# Fitting a nanobody to the helices of MIF

How does a binder grip a surface where charged and polar side chains sit among hydrophobic ones? Polar groups give up water when covered and need new partners. That is the problem posed by two helices and their neighbouring loops on macrophage migration inhibitory factor (MIF) from Bacillota.

Target sequence: MPICQLKTNYPMDAAAREALLLDTATTAAELLNKPLAAVMAMLDPCDMRMNGTDDTVFFAEFRYVLPPEFSKEKQAFLDRFADRMLALFRQHTGVDPHRIYMQFTEMARESAWKYTGKD

Starting nanobody: EVQLVESGGGVVQPGGSLRLSCAASGFTFSDNRMYWYRQAAGIERELIAFINIYGATLYVDSVKGRFTISRDNSENTMYLQMNSLRAEDTGLYYCARIRRDELSTGGRRLGNLHWGQGTLVTVSS

Modelled complex:
């Protein structure tokens, strides 16, 4: 059930957007020990400013249910997650690390709905 | 210094196969996303395949189902298996990674990539 929402003002063509989305989804799946099929990634190109300038910025929100195996090391887990995503965003866009914000939003299971029907 | 050396190009008939290699040095290969680009005569270089650090792959539509990108991190080598080759696949094939020293300003361009010298693939009867 991981959800990755990406926002950037960096212009990308279709192939670049697909590469970023695939790389983000597979990286999140690896970090959370989830199948790729459970990950939703989205990219919102938008107008953005930071420090009065429209130089490239990147904001990512990651919504997840914390896997039980990481409950005693949550901060270390999030640090690893951030380090992997930092490298990913820089390799796709060249964004300055000082212009990246990430928010990690833990979801309660009862607040995270998915369809479980067989059709 | 960063070096990328392509090999495996050649002349092949339509329907044939080739396997390209990209030998990499001068950087930590396993930490880098890798790209294959190609350049046909009169056309700018275009991305044809991408592989991330976990081996997940992406292809442009014109090569899906025919080409397979892969990597061997223990050999610092990336591959492109090309099957069912067509005349329109003729061109120079380049492997690439992002230049580290150009990441600070953002801007994904061809000039932001470290390139190999290219290997020529000719598909003709």
């Amino acid at each position: 059930m991981p959800i990755c929402q990406l926002k950037t003002n960096y212009p990308m063509d279709a192939a670049a957007r697909e590469a970023l989305l695939l790389d983000t989804a597979t990286t999140a799946a690896e970090l959370l020990n989830k199948p790729l099929a459970a990950v939703m990634a989205m990219l919102d190109p938008c107008d953005m400013r930071m420090n009065g300038t429209d130089d490239t910025v990147f904001f990512a929100e990651f919504r997840y249910v914390l896997p039980p195996e990481f409950s005693k090391e949550k901060q270390a887990f999030l640090d690893r997650f951030a380090d992997r995503m930092l490298a990913l965003f820089r390799q796709h866009t060249g964004v300055d690390p000082h212009r990246i914000y990430m928010q990690f939003t833990e979801m309660a299971r009862e607040s995270a709905w998915k369809y479980t029907g067989k059709d | 210094e960063v070096q990328l050396v392509e090999s495996g190009g050649g002349v092949v008939q339509p329907g044939g196969s080739l396997r390209l290699s990209c030998a990499a040095s001068g950087f930590t290969f396993s930490d880098n996303r890798m790209y294959w680009y190609r350049q046909a005569a009169g056309i700018e270089r275009e991305l044809i395949a991408f592989i991330n650090i976990y081996g997940a792959t992406l292809y442009v539509d014109s090569v899906k189902g025919r080409f397979t990108i892969s990597r061997d991190n223990s050999e610092n080598t990336m591959y492109l298996q090309m099957n069912s080759l067509r005349a329109e696949d003729t061109g120079l094939y380049y492997c690439a990674r992002i230049r580290r020293d150009e990441l600070s300003t953002g801007g994904r361009r061809l000039g932001n990539l470290h390139w190999g010298q290219g290997t020529l693939v000719t598909v003709s009867s």

All structures and outcomes here come from computation, not experiment. Numbering is sequential along each chain, without an antibody scheme.

Initially, the binder's CDR2 loop lies along the target helix carrying Asp23, CDR3 meets the end of the helix carrying Gln91, and CDR1 bridges them. Each candidate modifies the running best, and its substitutions carry forward only if it comes out ahead.

## 1. Position 54

Q: What does histidine in place of Tyr54 do?

A: It comes out behind in the prediction. Tyrosine rests against target Thr27 and Glu30 and hydrogen-bonds to Arg84. The shorter histidine may lack that reach, though its placement is uncertain.

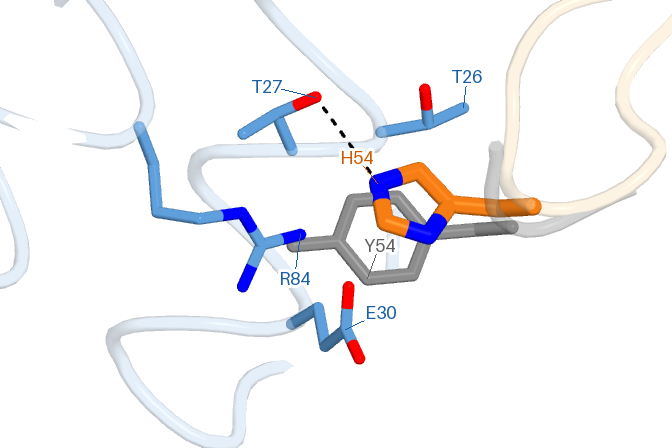
Histidine (orange) in place of Tyr54 (gray), with target Thr27, Glu30 and Arg84 (blue). Throughout, dashed lines are the polar contacts of just the one model drawn; the text goes by what most predictions agree on, which may be fewer bonds.

## 2. Positions 52 and 107

Q: What about tyrosine in place of Asn52, with tryptophan in place of Gly107?

A: The prediction puts this pair far behind. Asn52 hydrogen-bonds to target Asp23 and Thr26, and Gly107 to the backbone of target Thr93. Either ring might crowd the interface, but no reliable structure emerges to show which.

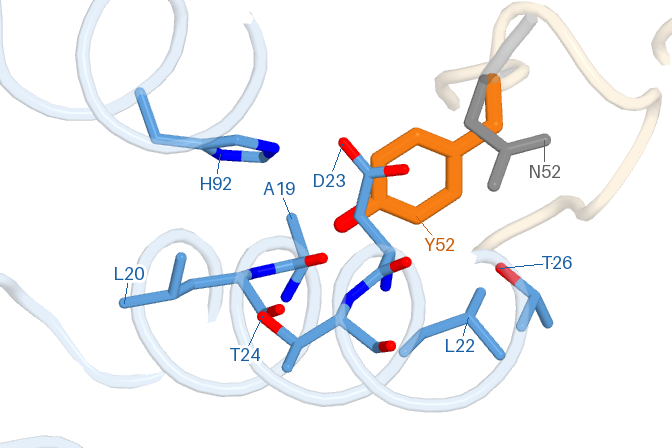
Tyrosine in place of Asn52, overlaid on the earlier pose, near target Asp23 and Thr26.

## 3. Position 107

Q: And glutamine in place of Gly107?

A: It comes out about level. The backbone bond to target Thr93 disappears, perhaps offset as binder Leu47 meets target Ala15 and binder Ile98 meets target His92.

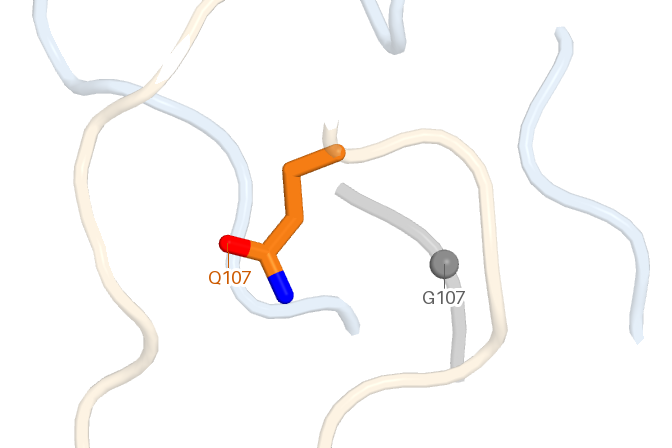
Glutamine in place of Gly107, with the old binder overlaid on the new pose and no target residue nearby.

## 4. Position 100

Q: How does threonine in place of Arg100 fare?

A: It comes out ahead in the prediction and becomes the running best. Arginine has no lasting partner, whereas threonine nestles against target Arg90 and Gln91, its backbone hydrogen-bonding to Arg90. Removing a positive charge near that target arginine plausibly eases the approach.

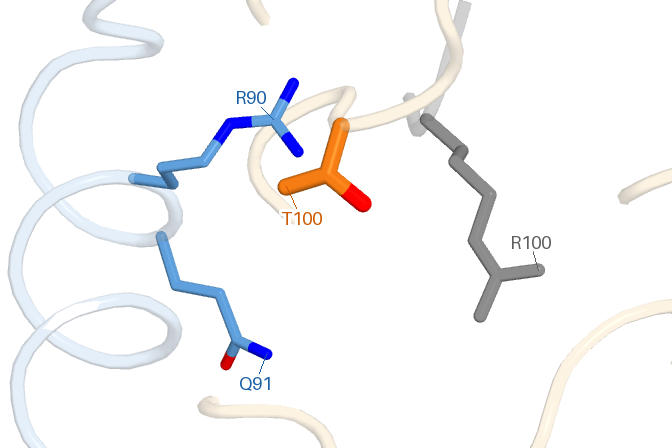
Threonine in place of Arg100, beside target Arg90 and Gln91.

## 5. Position 98

Q: What follows from valine in place of Ile98?

A: The candidate moves ahead in the prediction, and valine stays. Both side chains touch target Gln91 and His92, so the contacts leave the gain unexplained. One carbon fewer may simply fit more comfortably.

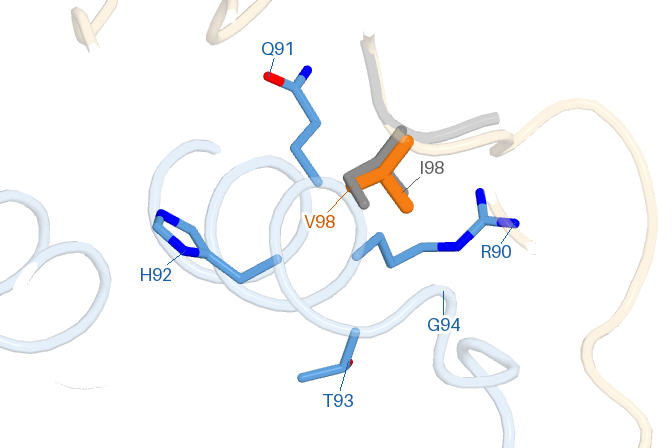
Valine in place of Ile98, beside target Gln91 and His92.

## 6. Positions 50 and 98

Q: Suppose we put leucine in place of Phe50 and phenylalanine in place of Val98?

A: This falls far behind, with no dependable predicted arrangement. Phe50 covers target Ala19, Asp23 and His92, and Val98 touches the same histidine. Losing a flat face at one position or adding bulk at the other could be responsible.

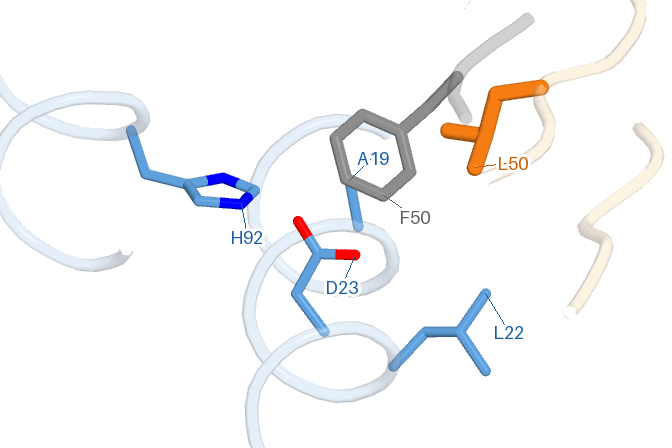
Leucine in place of Phe50, near target Ala19, Asp23 and His92.

## 7. Position 57

Q: Where does isoleucine in place of Thr57 land?

A: Roughly even in the prediction. Either residue only grazes target Leu22, so extra hydrophobic surface probably has little to cover.

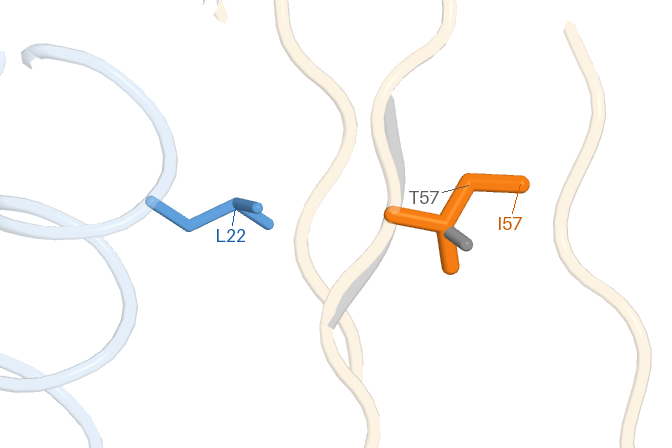
Isoleucine in place of Thr57, near target Leu22.

## 8. Positions 107 and 108

Q: What about lysine in place of Gly107, with asparagine in place of Arg108?

A: The pair comes out ahead in the prediction and joins the running best. Glycine by now only skims the target's Asp54–Thr56 loop. Lysine lies against target Asn9, Pro11 and Asp55 and hydrogen-bonds to the Asp54 backbone, so its charge may suit this acidic patch.

Asn108 brushes target Tyr10, whereas arginine has no steady partner. Binder Tyr35 and Asn112 gain hydrogen bonds to target His92 and Tyr10, respectively. Neither substitution can claim the credit alone.

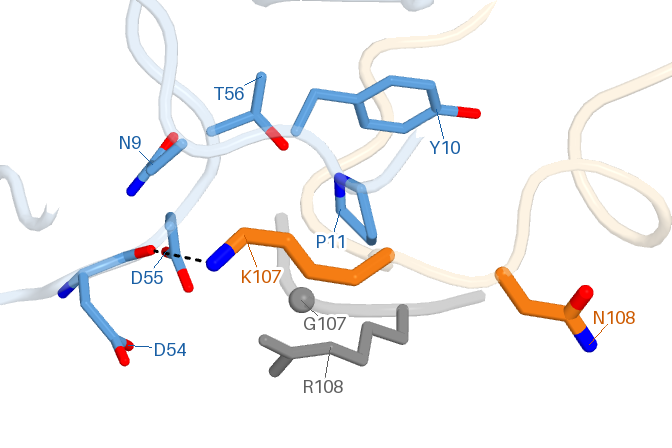
Lysine and asparagine in place of Gly107 and Arg108, near target Asn9, Tyr10, Pro11, Asp54 and Asp55.

## 9. Position 112

Q: What does glycine in place of Asn112 do?

A: It finishes about level. The bond to target Tyr10 goes, as do several contacts of binder Lys107. New hydrogen bonds from binder Ser104 and Gly106 to target Thr56 may compensate.

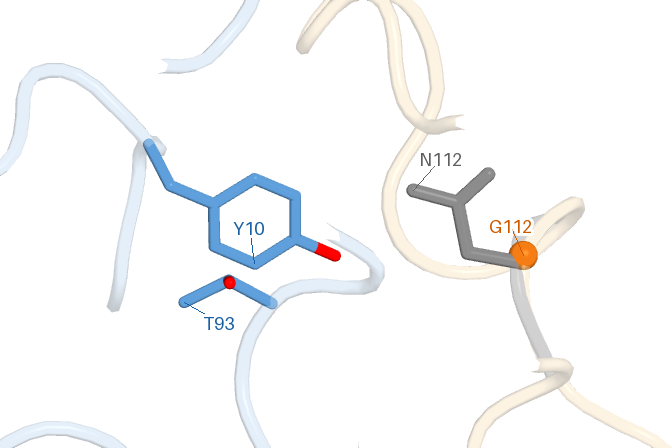
Glycine in place of Asn112, near target Tyr10 and Thr93.

## 10. Position 103

Q: And asparagine in place of Leu103?

A: The prediction hardly moves. Asparagine keeps leucine's contact with target Asp96 and adds a hydrogen bond to Arg90. Binder Ser104 and Gly106 gain bonds while Leu58 and Lys107 lose contacts, suggesting an even trade.

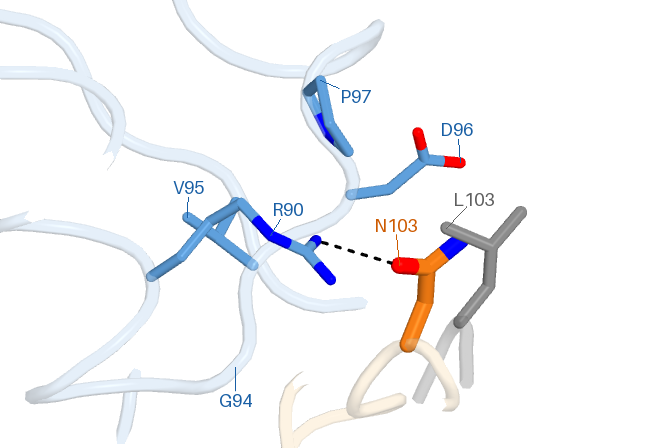
Asparagine in place of Leu103, near target Arg90 and Asp96.

## 11. Position 52

Q: How does arginine in place of Asn52 fare?

A: It comes out far behind and cannot be placed with confidence. Although target Asp23 offers an opposite charge, arginine is probably too long for the spot where compact asparagine bonds to both Asp23 and Thr26.

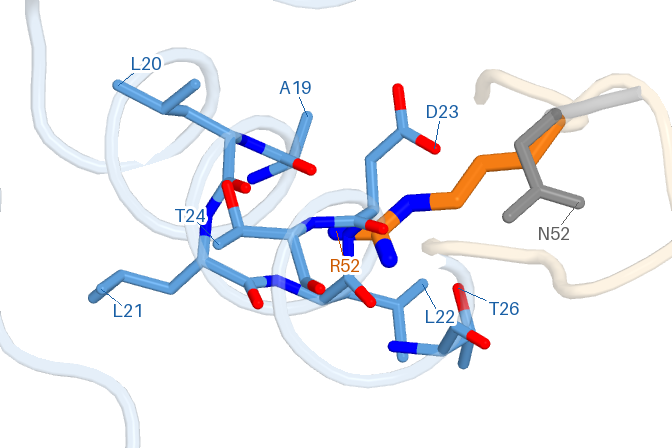
Arginine in place of Asn52, overlaid on the earlier pose, near target Asp23 and Thr26.

## 12. Positions 33 and 103

Q: Suppose we put glutamine in place of Arg33 and glutamate in place of Leu103?

A: The prediction leaves them far behind. Arg33 forms a salt bridge with target Asp23, hydrogen-bonds to Thr27 and lies against Leu88 and Gln91. Glutamine bonds to target Asp23 and His92 but carries no charge. Glutamate loses leucine's contact with target Asp96, possibly through repulsion. Both substitutions may contribute.

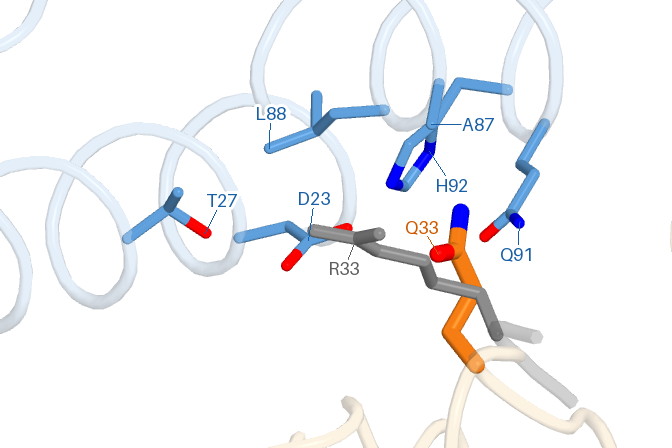
Glutamine in place of Arg33, near target Asp23, Gln91 and His92.

## 13. Position 33

Q: What about isoleucine in place of Arg33?

A: It comes out behind in the prediction. Isoleucine retains the backbone bond to target Gln91 and touches His92, but gives up Asp23, Thr27 and Leu88. Hydrophobic contact apparently cannot replace arginine's reach and charge.

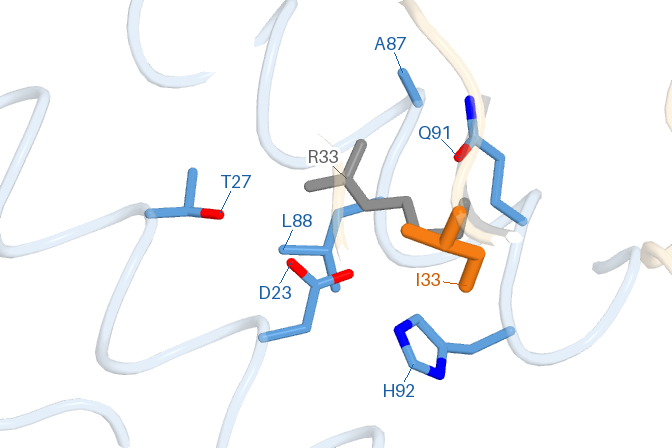
Isoleucine in place of Arg33, near target Asp23, Gln91 and His92.

## 14. Positions 33 and 105

Q: What follows from proline in place of Arg33, with isoleucine in place of Thr105?

A: This candidate lands behind the running best. Proline touches target Gln91 but makes none of arginine's polar bonds, and isoleucine only brushes target Asp55, where threonine sits closely. Either loss could matter.

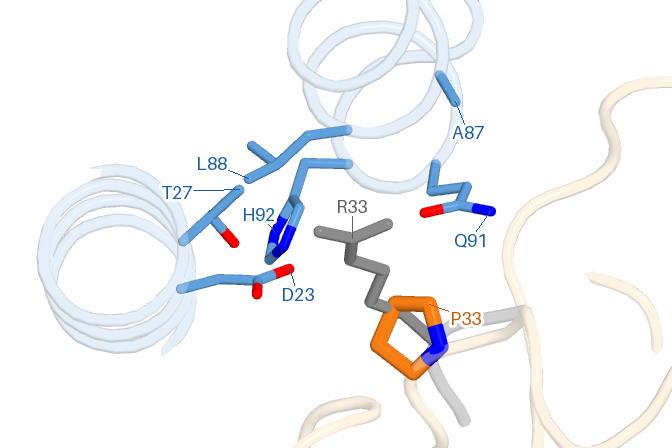
Proline in place of Arg33, near target Asp23 and Gln91.

## 15. Positions 32 and 50

Q: And tyrosine in place of both Asn32 and Phe50?

A: Together they come out far behind in the prediction. Tyr32 meets target Gln91 more fully than asparagine does, and Tyr50 adds hydrogen bonds to target Asp23 and His92. However, binder Arg33, Asn52 and Ala56 lose contacts along the Asp23 helix. Tyr50's hydroxyl may disturb its neighbours, though its effect is not isolated.

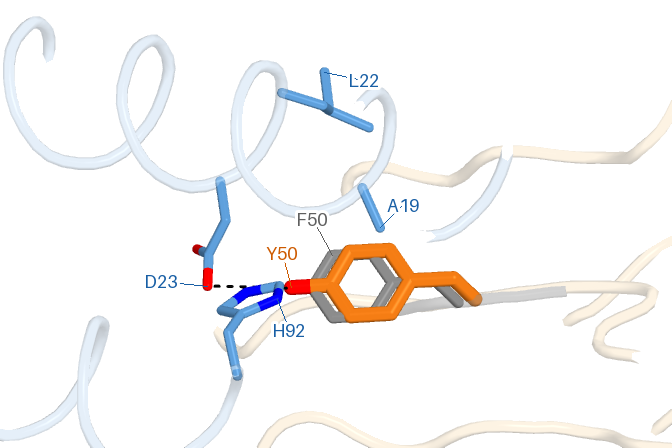
Tyrosine in place of Phe50, near target Ala19, Asp23 and His92.

## 16. Positions 33 and 57

Q: How does serine in place of both Arg33 and Thr57 fare?

A: The prediction places it behind. Ser33 hydrogen-bonds to target Asp23 without a salt bridge, while Ser57 grazes target Leu22 as threonine does. The contacts point toward position 33, without proving it responsible.

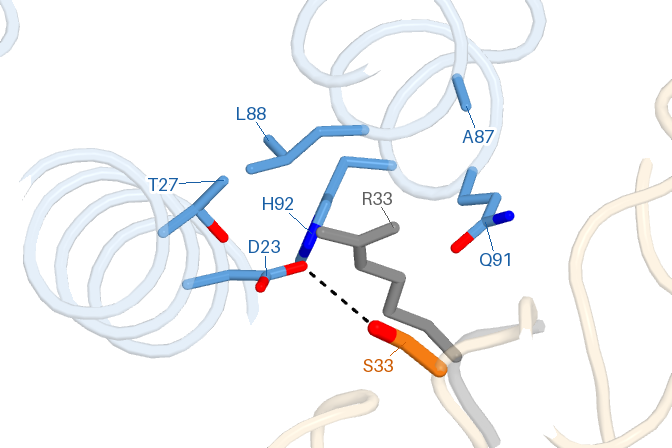
Serine in place of Arg33, near target Asp23 and Gln91.

## 17. Position 33

Q: Where does threonine in place of Arg33 land?

A: Far behind, with no trustworthy modelled complex. Losing arginine's bridge between the helices probably hurts, but why threonine fares worse than isoleucine is unexplained.

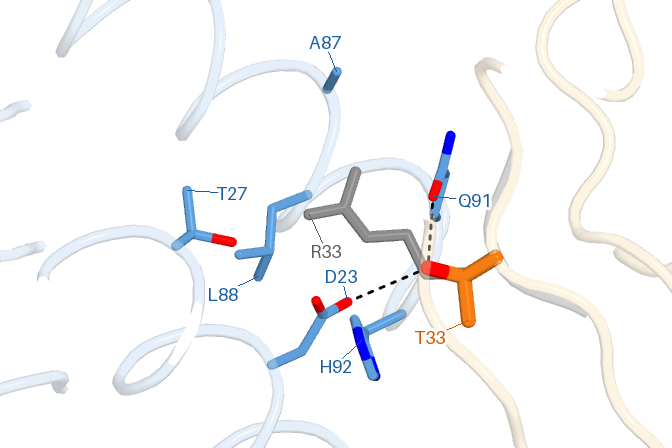
Threonine in place of Arg33, near target Asp23, Thr27 and Gln91.

## 18. Positions 98 and 102

Q: What about threonine in place of Val98, with aspartate in place of Glu102?

A: The pair comes out behind in the prediction. Threonine bonds to the backbone of target Gln91 but leaves His92, which also loses its bond from binder Tyr35. Either acid at 102 scarcely reaches target Arg90. Position 98 may prefer a nonpolar group, though the pairing leaves this uncertain.

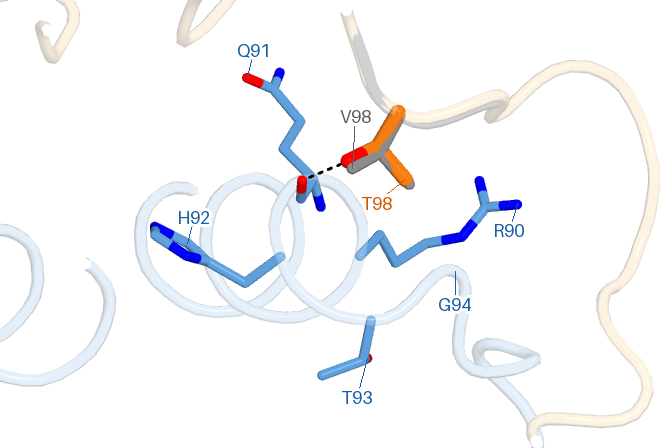
Threonine in place of Val98, beside target Gln91 and His92.

## What this target wants

The best design is candidate 8, far ahead of the start in the prediction, with Val98, Thr100, Lys107 and Asn108.

Final sequence: EVQLVESGGGVVQPGGSLRLSCAASGFTFSDNRMYWYRQAAGIERELIAFINIYGATLYVDSVKGRFTISRDNSENTMYLQMNSLRAEDTGLYYCARVRTDELSTGKNRLGNLHWGQGTLVTVSS

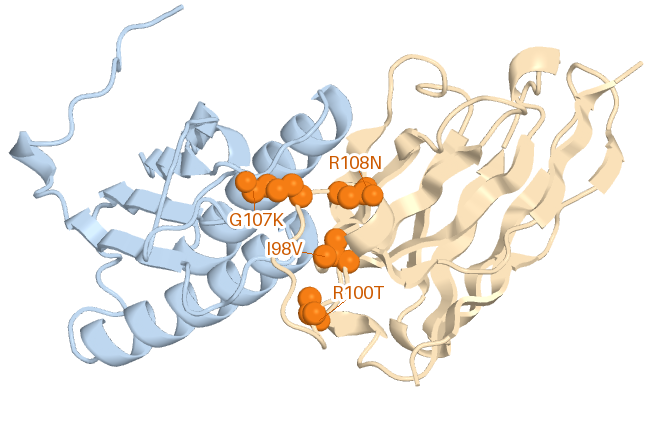
The final complex, with the target pale blue, the binder pale orange and side chains that differ from the start as orange spheres.

Around target Asp23, the predictions favor a long, positive arginine at binder position 33, a plain aromatic ring at 50 and a compact hydrogen-bonding asparagine at 52, with tyrosine at 54 farther along the helix.

Against target Arg90 to His92, they favor a small hydrophobic residue at binder position 98 and threonine over arginine at 100. Binder Lys107 and Asn108 are favored together beside the target's loops, while positions 57, 103 and 112 each tolerate an alternative.

The predictions argue against replacing Arg33, enlarging position 52, or adding hydrogen bonds at the expense of established contacts.